Engineer: The target is a bacterial HAD-superfamily hydrolase, subfamily IA, variant 3: MSNPSSAKWGALFDWDGVIIDSSTHHEESWERLAREIAKPLPEGHFKMSFGRKNEFIIPEILDWTKEETRIRELSLRKEALYREVVAERGVEPLPGVRTWLDRLREAGIPCAIGSSTHLANIQLSLGMIGLGEYFSAMVTSEDVKHGKPHPDVFLTAAAKLGAEPTRCVVFEDALVGIQAARAGGMKVVGVATTHPPEELAMADVVVHRLDELQVAQLTALFA

The starting design is a nanobody: QVQLQESGGGLVQPGGSLRLSCAASGFTFSLYTMYWVRQAPEKGLEWVSTILPDGEEKYYKDSVKGRFTVSRDNAKNTLYLQMNSLKPEDAAQYYCAKENENPVPNFAGSLSRGQGTQVTVSS

Co-folded model of the target and the binder:
Amino acid sequence: MSNPSSAKWGALFDWDGVIIDSSTHHEESWERLAREIAKPLPEGHFKMSFGRKNEFIIPEILDWTKEETRIRELSLRKEALYREVVAERGVEPLPGVRTWLDRLREAGIPCAIGSSTHLANIQLSLGMIGLGEYFSAMVTSEDVKHGKPHPDVFLTAAAKLGAEPTRCVVFEDALVGIQAARAGGMKVVGVATTHPPEELAMADVVVHRLDELQVAQLTALFA
Amino acid sequence: QVQLQESGGGLVQPGGSLRLSCAASGFTFSLYTMYWVRQAPEKGLEWVSTILPDGEEKYYKDSVKGRFTVSRDNAKNTLYLQMNSLKPEDAAQYYCAKENENPVPNFAGSLSRGQGTQVTVSS
Repeated sequence: MSNPSSAKWGALFDWDGVIIDSSTHHEESWERLAREIAKPLPEGHFKMSFGRKNEFIIPEILDWTKEETRIRELSLRKEALYREVVAERGVEPLPGVRTWLDRLREAGIPCAIGSSTHLANIQLSLGMIGLGEYFSAMVTSEDVKHGKPHPDVFLTAAAKLGAEPTRCVVFEDALVGIQAARAGGMKVVGVATTHPPEELAMADVVVHRLDELQVAQLTALFA
Repeated sequence: QVQLQESGGGLVQPGGSLRLSCAASGFTFSLYTMYWVRQAPEKGLEWVSTILPDGEEKYYKDSVKGRFTVSRDNAKNTLYLQMNSLKPEDAAQYYCAKENENPVPNFAGSLSRGQGTQVTVSS
């Protein structure tokens, strides 16, 4: 007989690299922006950027400017270029995503999106590929002051689900996202889509695809 | 008090054209992303097109690319959809929609929409 109190938890999903296969779209958008404004892209910039907000990437990783107004302009332009790339190439869910979301729905586990990207990006993808019916809440870059590794995005997502942070599982592909989940007191599954699994070792569970998971496995994290 | 009034629907033969209009009031139109969505009988709400506030950034569902053109006139608070080369599968109730202040992942729930205008395509 299962323990009813340990069966209830909330699922909080990063978007890029967890739900959708968008790494190359994002990389291309930075390349286009850099060309547009005639600024260099430091070697290794894209890997260093995983999971971070543009307000960190532009000044701290790219070192293009420290001016707040200019950072905002470049951030908006970068994401417009990203949407242009998405419109040109299309975008797909990662393998195993729909299967895992079906399992969570069947088990009555509520799901939310917690992402560092802009709202317009997520809405475009949802219009193109669907999957919105699986989620009851979303948090985007516009909703939070502090980006990952600060837990703000996931704490806000938990609140929107009506779930206690200590009863949530985060699904993340980026180190800063795993750190954000831990800082929020949450369990975390690392999804090895952009990093090899050994780089995600601080997660409670590491998988290559979400459909490797069973709901009972994650429910046991709260026993 | 968001108000969206669609017009321009009607009956058209396959290959024909229609231009839909949407009069908007009760909000600052020029600040919001606007959408066209549609609903065919016994189907859910389907995204058709997006246009961002400045009227330059536009996106389309794959099945309508090259046939439909979204535009907006921010001075007249009006959204447009030019539909060319219409097909029987385009028949639906078409809605003009405004993004909500607190959007949710279910796309239909993220939008405030009008009552719609019917497009019928029959030979």

How does it sit?

Analyst: All the structures and binding effects here are computed, not measured. Numbering is sequential along each chain. The binder's CDR2 lies against a target helix, with Glu57 forming a salt bridge to target Arg83 and Tyr59 packing alongside. Framework Trp47 covers target Leu124, Gly127 and Met128, and Tyr35 in CDR1 hydrogen-bonds to target Gln123. CDR3 reaches the target strand around Met138.

Engineer: The first step is p.Asn106Tyr in CDR3, where the asparagine grazes target Gly132 and Phe135. What happens?

Analyst: The variant is predicted to bind more weakly, so the start remains the best design so far. No reliable pose emerges, though a bulky ring may be hard to accommodate here.

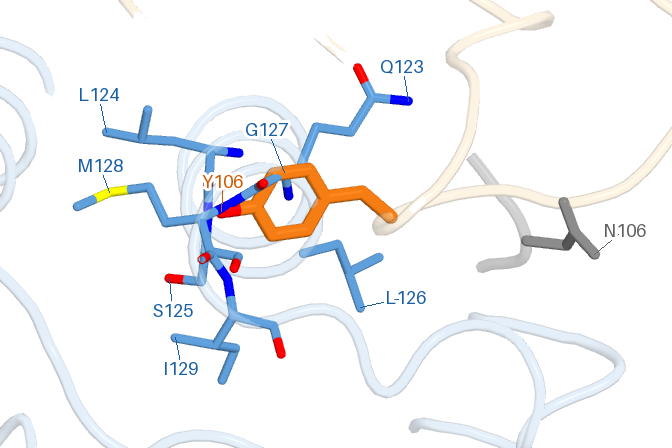
The p.Asn106Tyr variant overlaid on the earlier pose, with the old side chain gray, the new one orange and target residues Gln123 to Ile129 blue. Each close-up shows one of several predicted models, with close polar atoms joined by dashes; the description keeps to bonds found in a majority of the models.

Engineer: What about p.Thr33Val in CDR1? The threonine has no lasting contact with the target.

Analyst: Computed binding goes down, and threonine stays. The variant cannot be placed with confidence, and the contacts don't explain the loss.

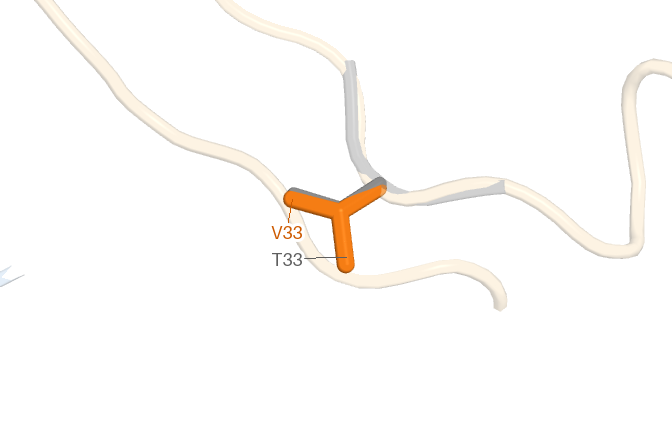
The p.Thr33Val variant on the earlier pose, with no target residue near enough to draw.

Engineer: Pro105 in CDR3 rests against target Ile113 and the stretch from Phe135 to Met138. How does p.Pro105His fare?

Analyst: It is expected to be a weaker binder and is dropped. Its pose is uncertain, but a larger, polar ring probably suits this mostly nonpolar patch less well than compact proline.

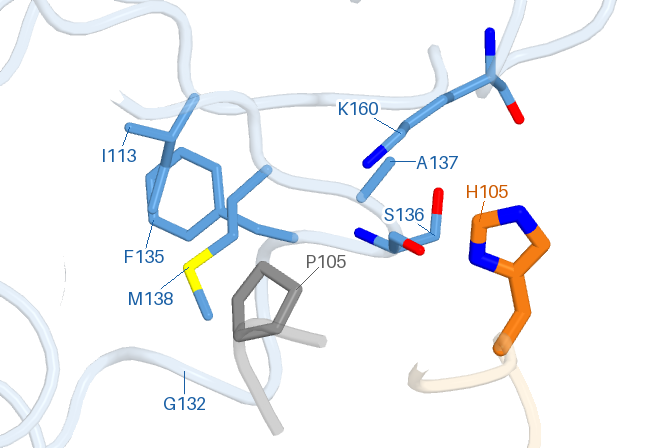
The p.Pro105His variant on the earlier pose, near target Ile113, Phe135 and Met138.

Engineer: Nearby, binder Pro103 touches target Leu119 and Met138. What does p.Pro103Glu do?

Analyst: Computed binding falls, so the mutation is not kept. There is no dependable pose, though a charge beside two hydrophobic side chains would plausibly be costly.

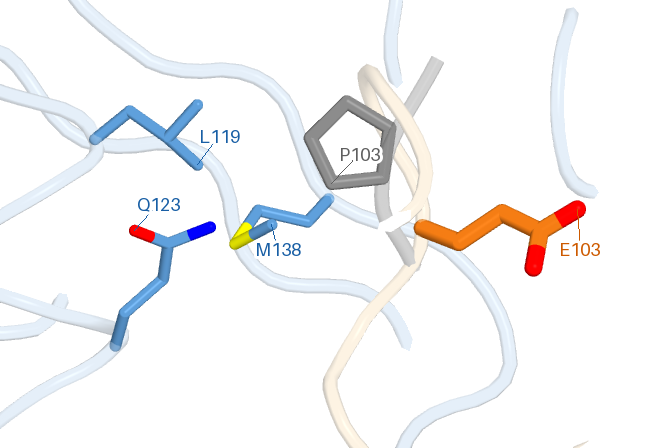
The p.Pro103Glu mutation with target Leu119, Gln123 and Met138.

Engineer: And p.Asn106His, at the binder position that brushes target Gly132 and Phe135?

Analyst: It is predicted to bind more weakly than the start, and asparagine stays. The placement is unresolved. Histidine and tyrosine both lose here, which suggests that rings fit poorly in this version of the loop.

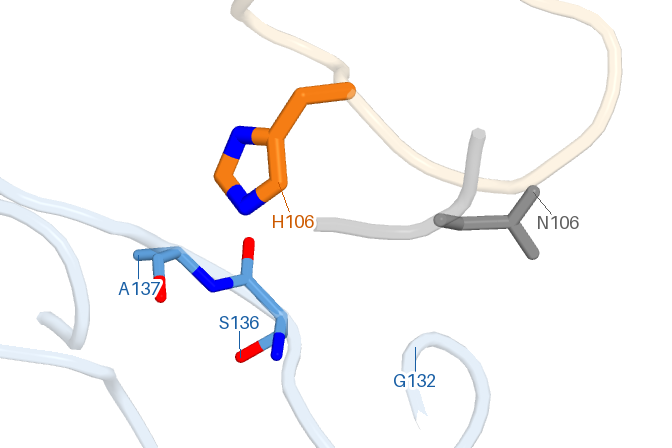
The p.Asn106His variant on the earlier pose, beside target Gly132, Ser136 and Ala137.

Engineer: In CDR2, Leu52 only just reaches target Arg83. What comes of p.Leu52Phe?

Analyst: Computed binding goes up, making this the best design so far. Phenylalanine packs against target Arg83 and Ala120, and its broad ring probably fills space that leucine leaves open.

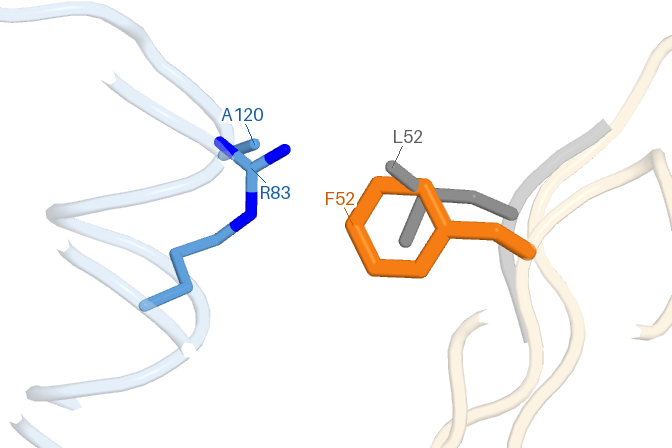
The p.Leu52Phe mutation with target Arg83 and Ala120.

Engineer: With Phe52 in place, p.Pro105Asp replaces the proline lying on target Ile113 and Phe135 to Met138. What is the effect?

Analyst: The variant is predicted to bind far more weakly, so proline remains. No trustworthy pose is available. As with histidine, nonpolar packing and loop shape may suffer, and burying a charge could add to the cost.

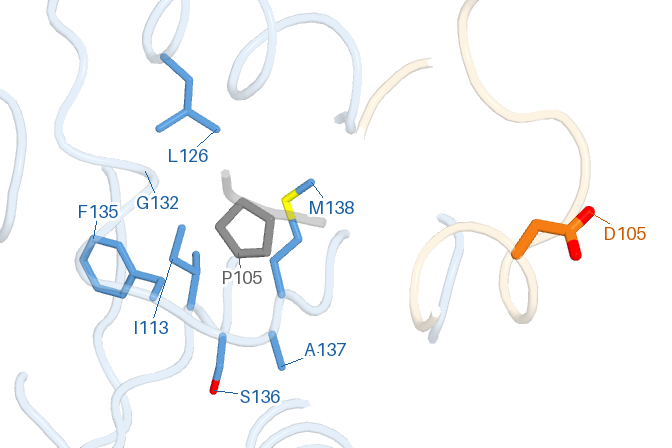
The p.Pro105Asp variant on the earlier pose, near target Ile113, Leu126, Phe135 and Met138.

Engineer: How about p.Pro103Gly, removing the binder ring that touches target Leu119 and Met138?

Analyst: This is expected to be a stronger binder, and it is carried forward. The glycine backbone hydrogen-bonds to target Gln123, as binder Thr33 and Glu99 now do too. Binder Asn102 gains a hydrogen bond to the backbone of target Ser136, while Pro105 leaves target Ile113, Phe135 and Ser136. Glycine's flexibility seems to let CDR3 settle in a way that neither proline nor glutamate favors.

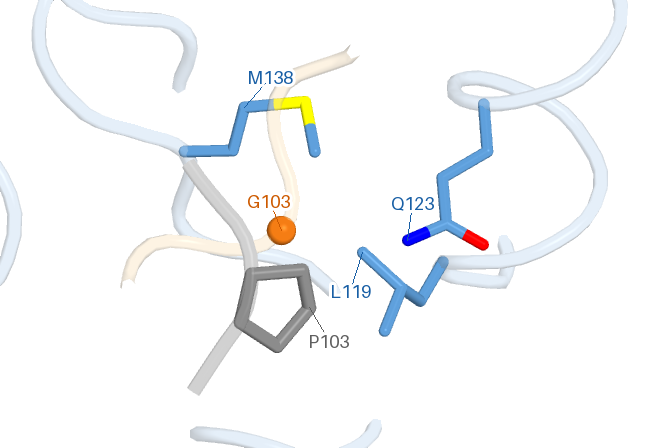
The p.Pro103Gly mutation with target Leu119, Gln123 and Met138.

Engineer: Binder Phe52 now sits against target Ala120. What happens with p.Phe52Asn?

Analyst: Computed binding drops sharply against the best design so far, and phenylalanine stays. The new contacts are uncertain, but small, polar asparagine presumably cannot replace the ring's packing.

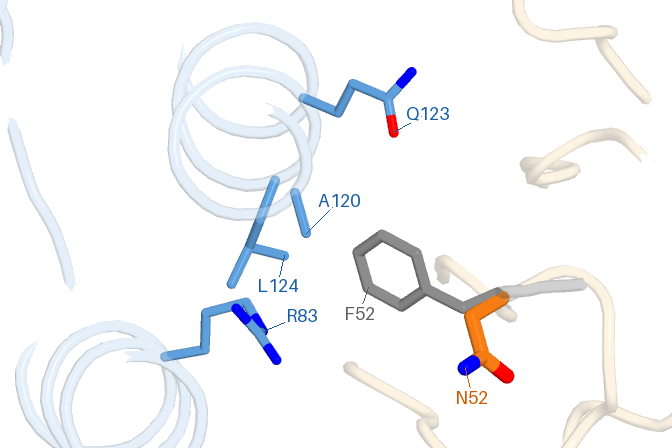
The p.Phe52Asn variant on the earlier pose, with target Arg83, Ala120, Gln123 and Leu124.

Engineer: And p.Phe52Glu, exchanging that same ring on target Ala120 for an acid?

Analyst: It is expected to be a much weaker binder and is set aside. It has no convincing pose, despite the positive charge of target Arg83 nearby. Taken together, the variants here suggest a need for a large hydrophobic surface.

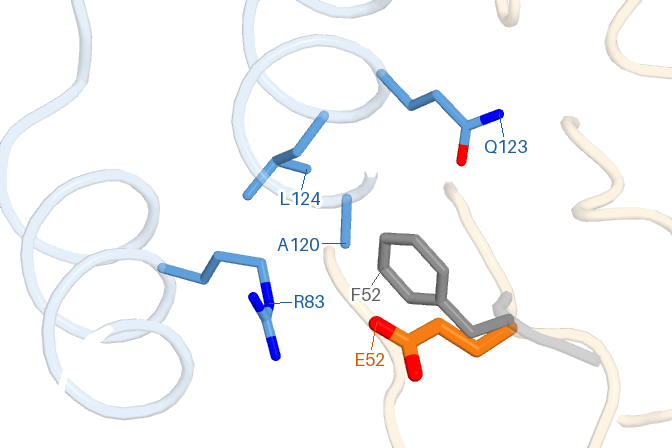
The p.Phe52Glu variant on the earlier pose, with target Arg83, Ala120, Gln123 and Leu124.

Engineer: Val104 in CDR3 contacts target Gly132, Ala137 and Met138. How does p.Val104Ile compare?

Analyst: It is predicted to bind more tightly and becomes the best design so far. Isoleucine keeps those contacts and adds target Phe135 and Ser136. Its extra carbon appears to cover some of the surface that binder Pro105 has vacated.

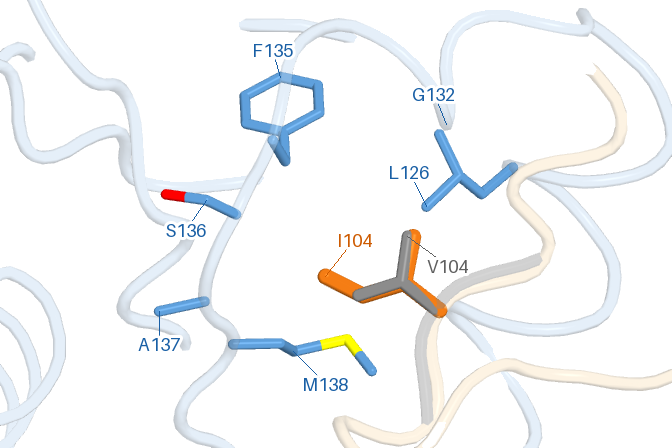
The p.Val104Ile mutation with target Leu126, Gly132 and Phe135 to Met138.

Engineer: The next step applies p.Thr33Val to this design, where the threonine hydrogen-bonds to target Gln123. What follows?

Analyst: Computed binding rises, and valine is kept. It packs against target Gln123. Binder Phe52 gains contact with that glutamine and loses it with target Arg83, while Gly103 loses its hydrogen bond to Gln123 and Pro105 its packing there. The same mutation is unfavorable in the starting design, so valine probably helps only once position 33 meets the target.

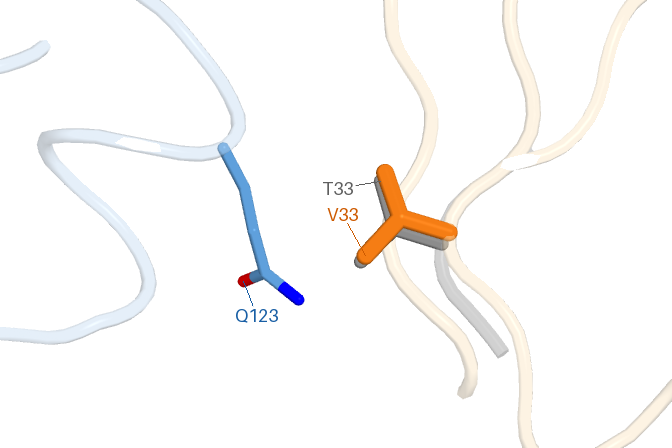
The p.Thr33Val mutation with target Gln123.

Engineer: Glu99 in CDR3 also hydrogen-bonds to target Gln123. What about p.Glu99Thr?

Analyst: The result is expected to be a stronger binder, and it is now the best design so far. Threonine packs against Gln123, the backbone hydrogen bond from binder Gly103 returns, and Phe52 no longer touches the glutamine. A shorter, uncharged side chain may leave Gln123 better placed against the loop.

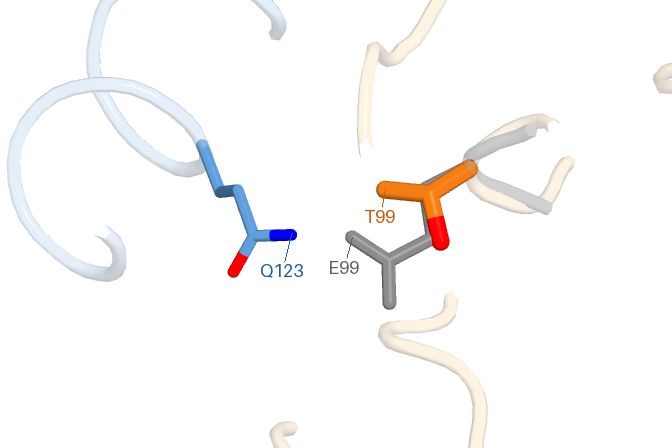
The p.Glu99Thr mutation with target Gln123.

Engineer: Ala108 in CDR3 lies against target Glu133. What does p.Ala108Arg bring?

Analyst: Computed binding is about the same, so alanine stays. Arginine keeps the packing and adds a salt bridge to Glu133, but the cost of shedding water and ordering a long side chain may cancel the benefit.

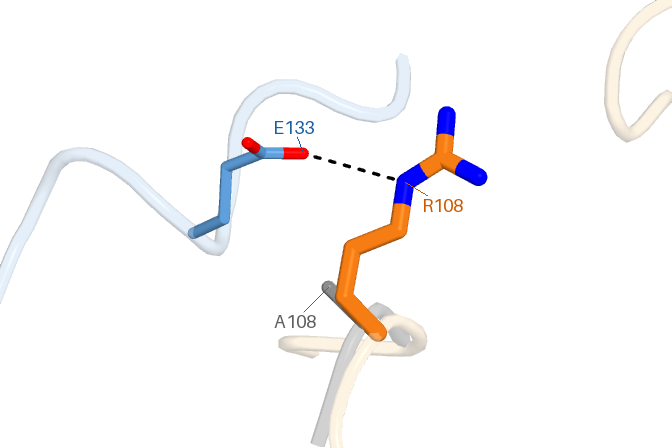
The p.Ala108Arg mutation with target Glu133.

Engineer: And p.Glu56Ile in CDR2, where the glutamate makes no consistent target contact?

Analyst: Predicted binding is essentially unchanged, and the mutation is left out. Isoleucine doesn't engage the target either, which probably explains the indifference.

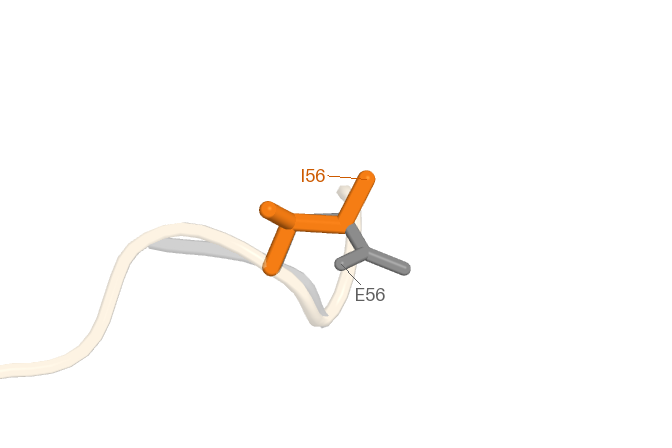
The p.Glu56Ile mutation, with no target residue near enough to draw.

Engineer: Tyr59 in CDR2 hydrogen-bonds to target Arg83 and packs against it, Glu84, Ala87 and Leu124. How does p.Tyr59Phe fare?

Analyst: It is predicted to bind about as tightly, and tyrosine is retained. Phenylalanine still touches target Arg83, Ala87 and Leu124, but the hydrogen bond and the Glu84 contact go, as does binder Trp47's contact with Leu124. The ring seems to matter more than the hydroxyl.

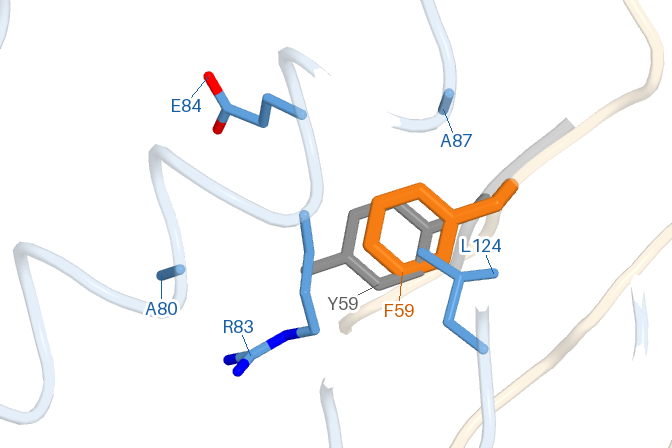
The p.Tyr59Phe mutation with target Ala80, Arg83, Glu84, Ala87 and Leu124.

Engineer: Which design ranks highest overall?

Analyst: The one carrying p.Thr33Val, p.Leu52Phe, p.Glu99Thr, p.Pro103Gly and p.Val104Ile, which is predicted to bind far more tightly than the start and has a confidently modelled interface: QVQLQESGGGLVQPGGSLRLSCAASGFTFSLYVMYWVRQAPEKGLEWVSTIFPDGEEKYYKDSVKGRFTVSRDNAKNTLYLQMNSLKPEDAAQYYCAKTNENGIPNFAGSLSRGQGTQVTVSS

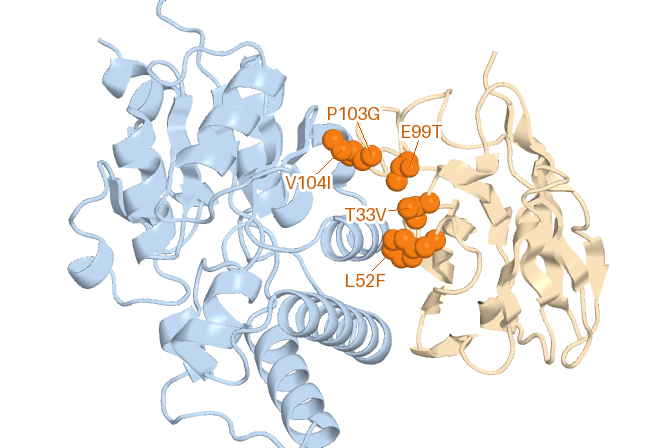
The whole final complex, with the target pale blue, the binder pale orange and side chains that differ from the start as orange spheres.

Engineer: So what does this target want from a binder?

Analyst: The predictions favor aromatic cover for its helices: binder Phe52 on target Ala120, and tyrosine or phenylalanine at 59 on target Arg83, Ala87 and Leu124. Binder Tyr35, Trp47 and Glu57 also hold this face, though no step tests them. Around target Gln123, they favor glycine at 103 and, with that in place, small uncharged residues, valine at 33 and threonine at 99. Isoleucine at 104 suits the target surface from Phe135 to Met138.

They argue against asparagine or glutamate at 52 and, at least before CDR3 shifts, against glutamate at 103, histidine or aspartate in place of Pro105, and tyrosine or histidine at 106. Neither a salt bridge from 108 nor isoleucine at 56 offers a predicted gain.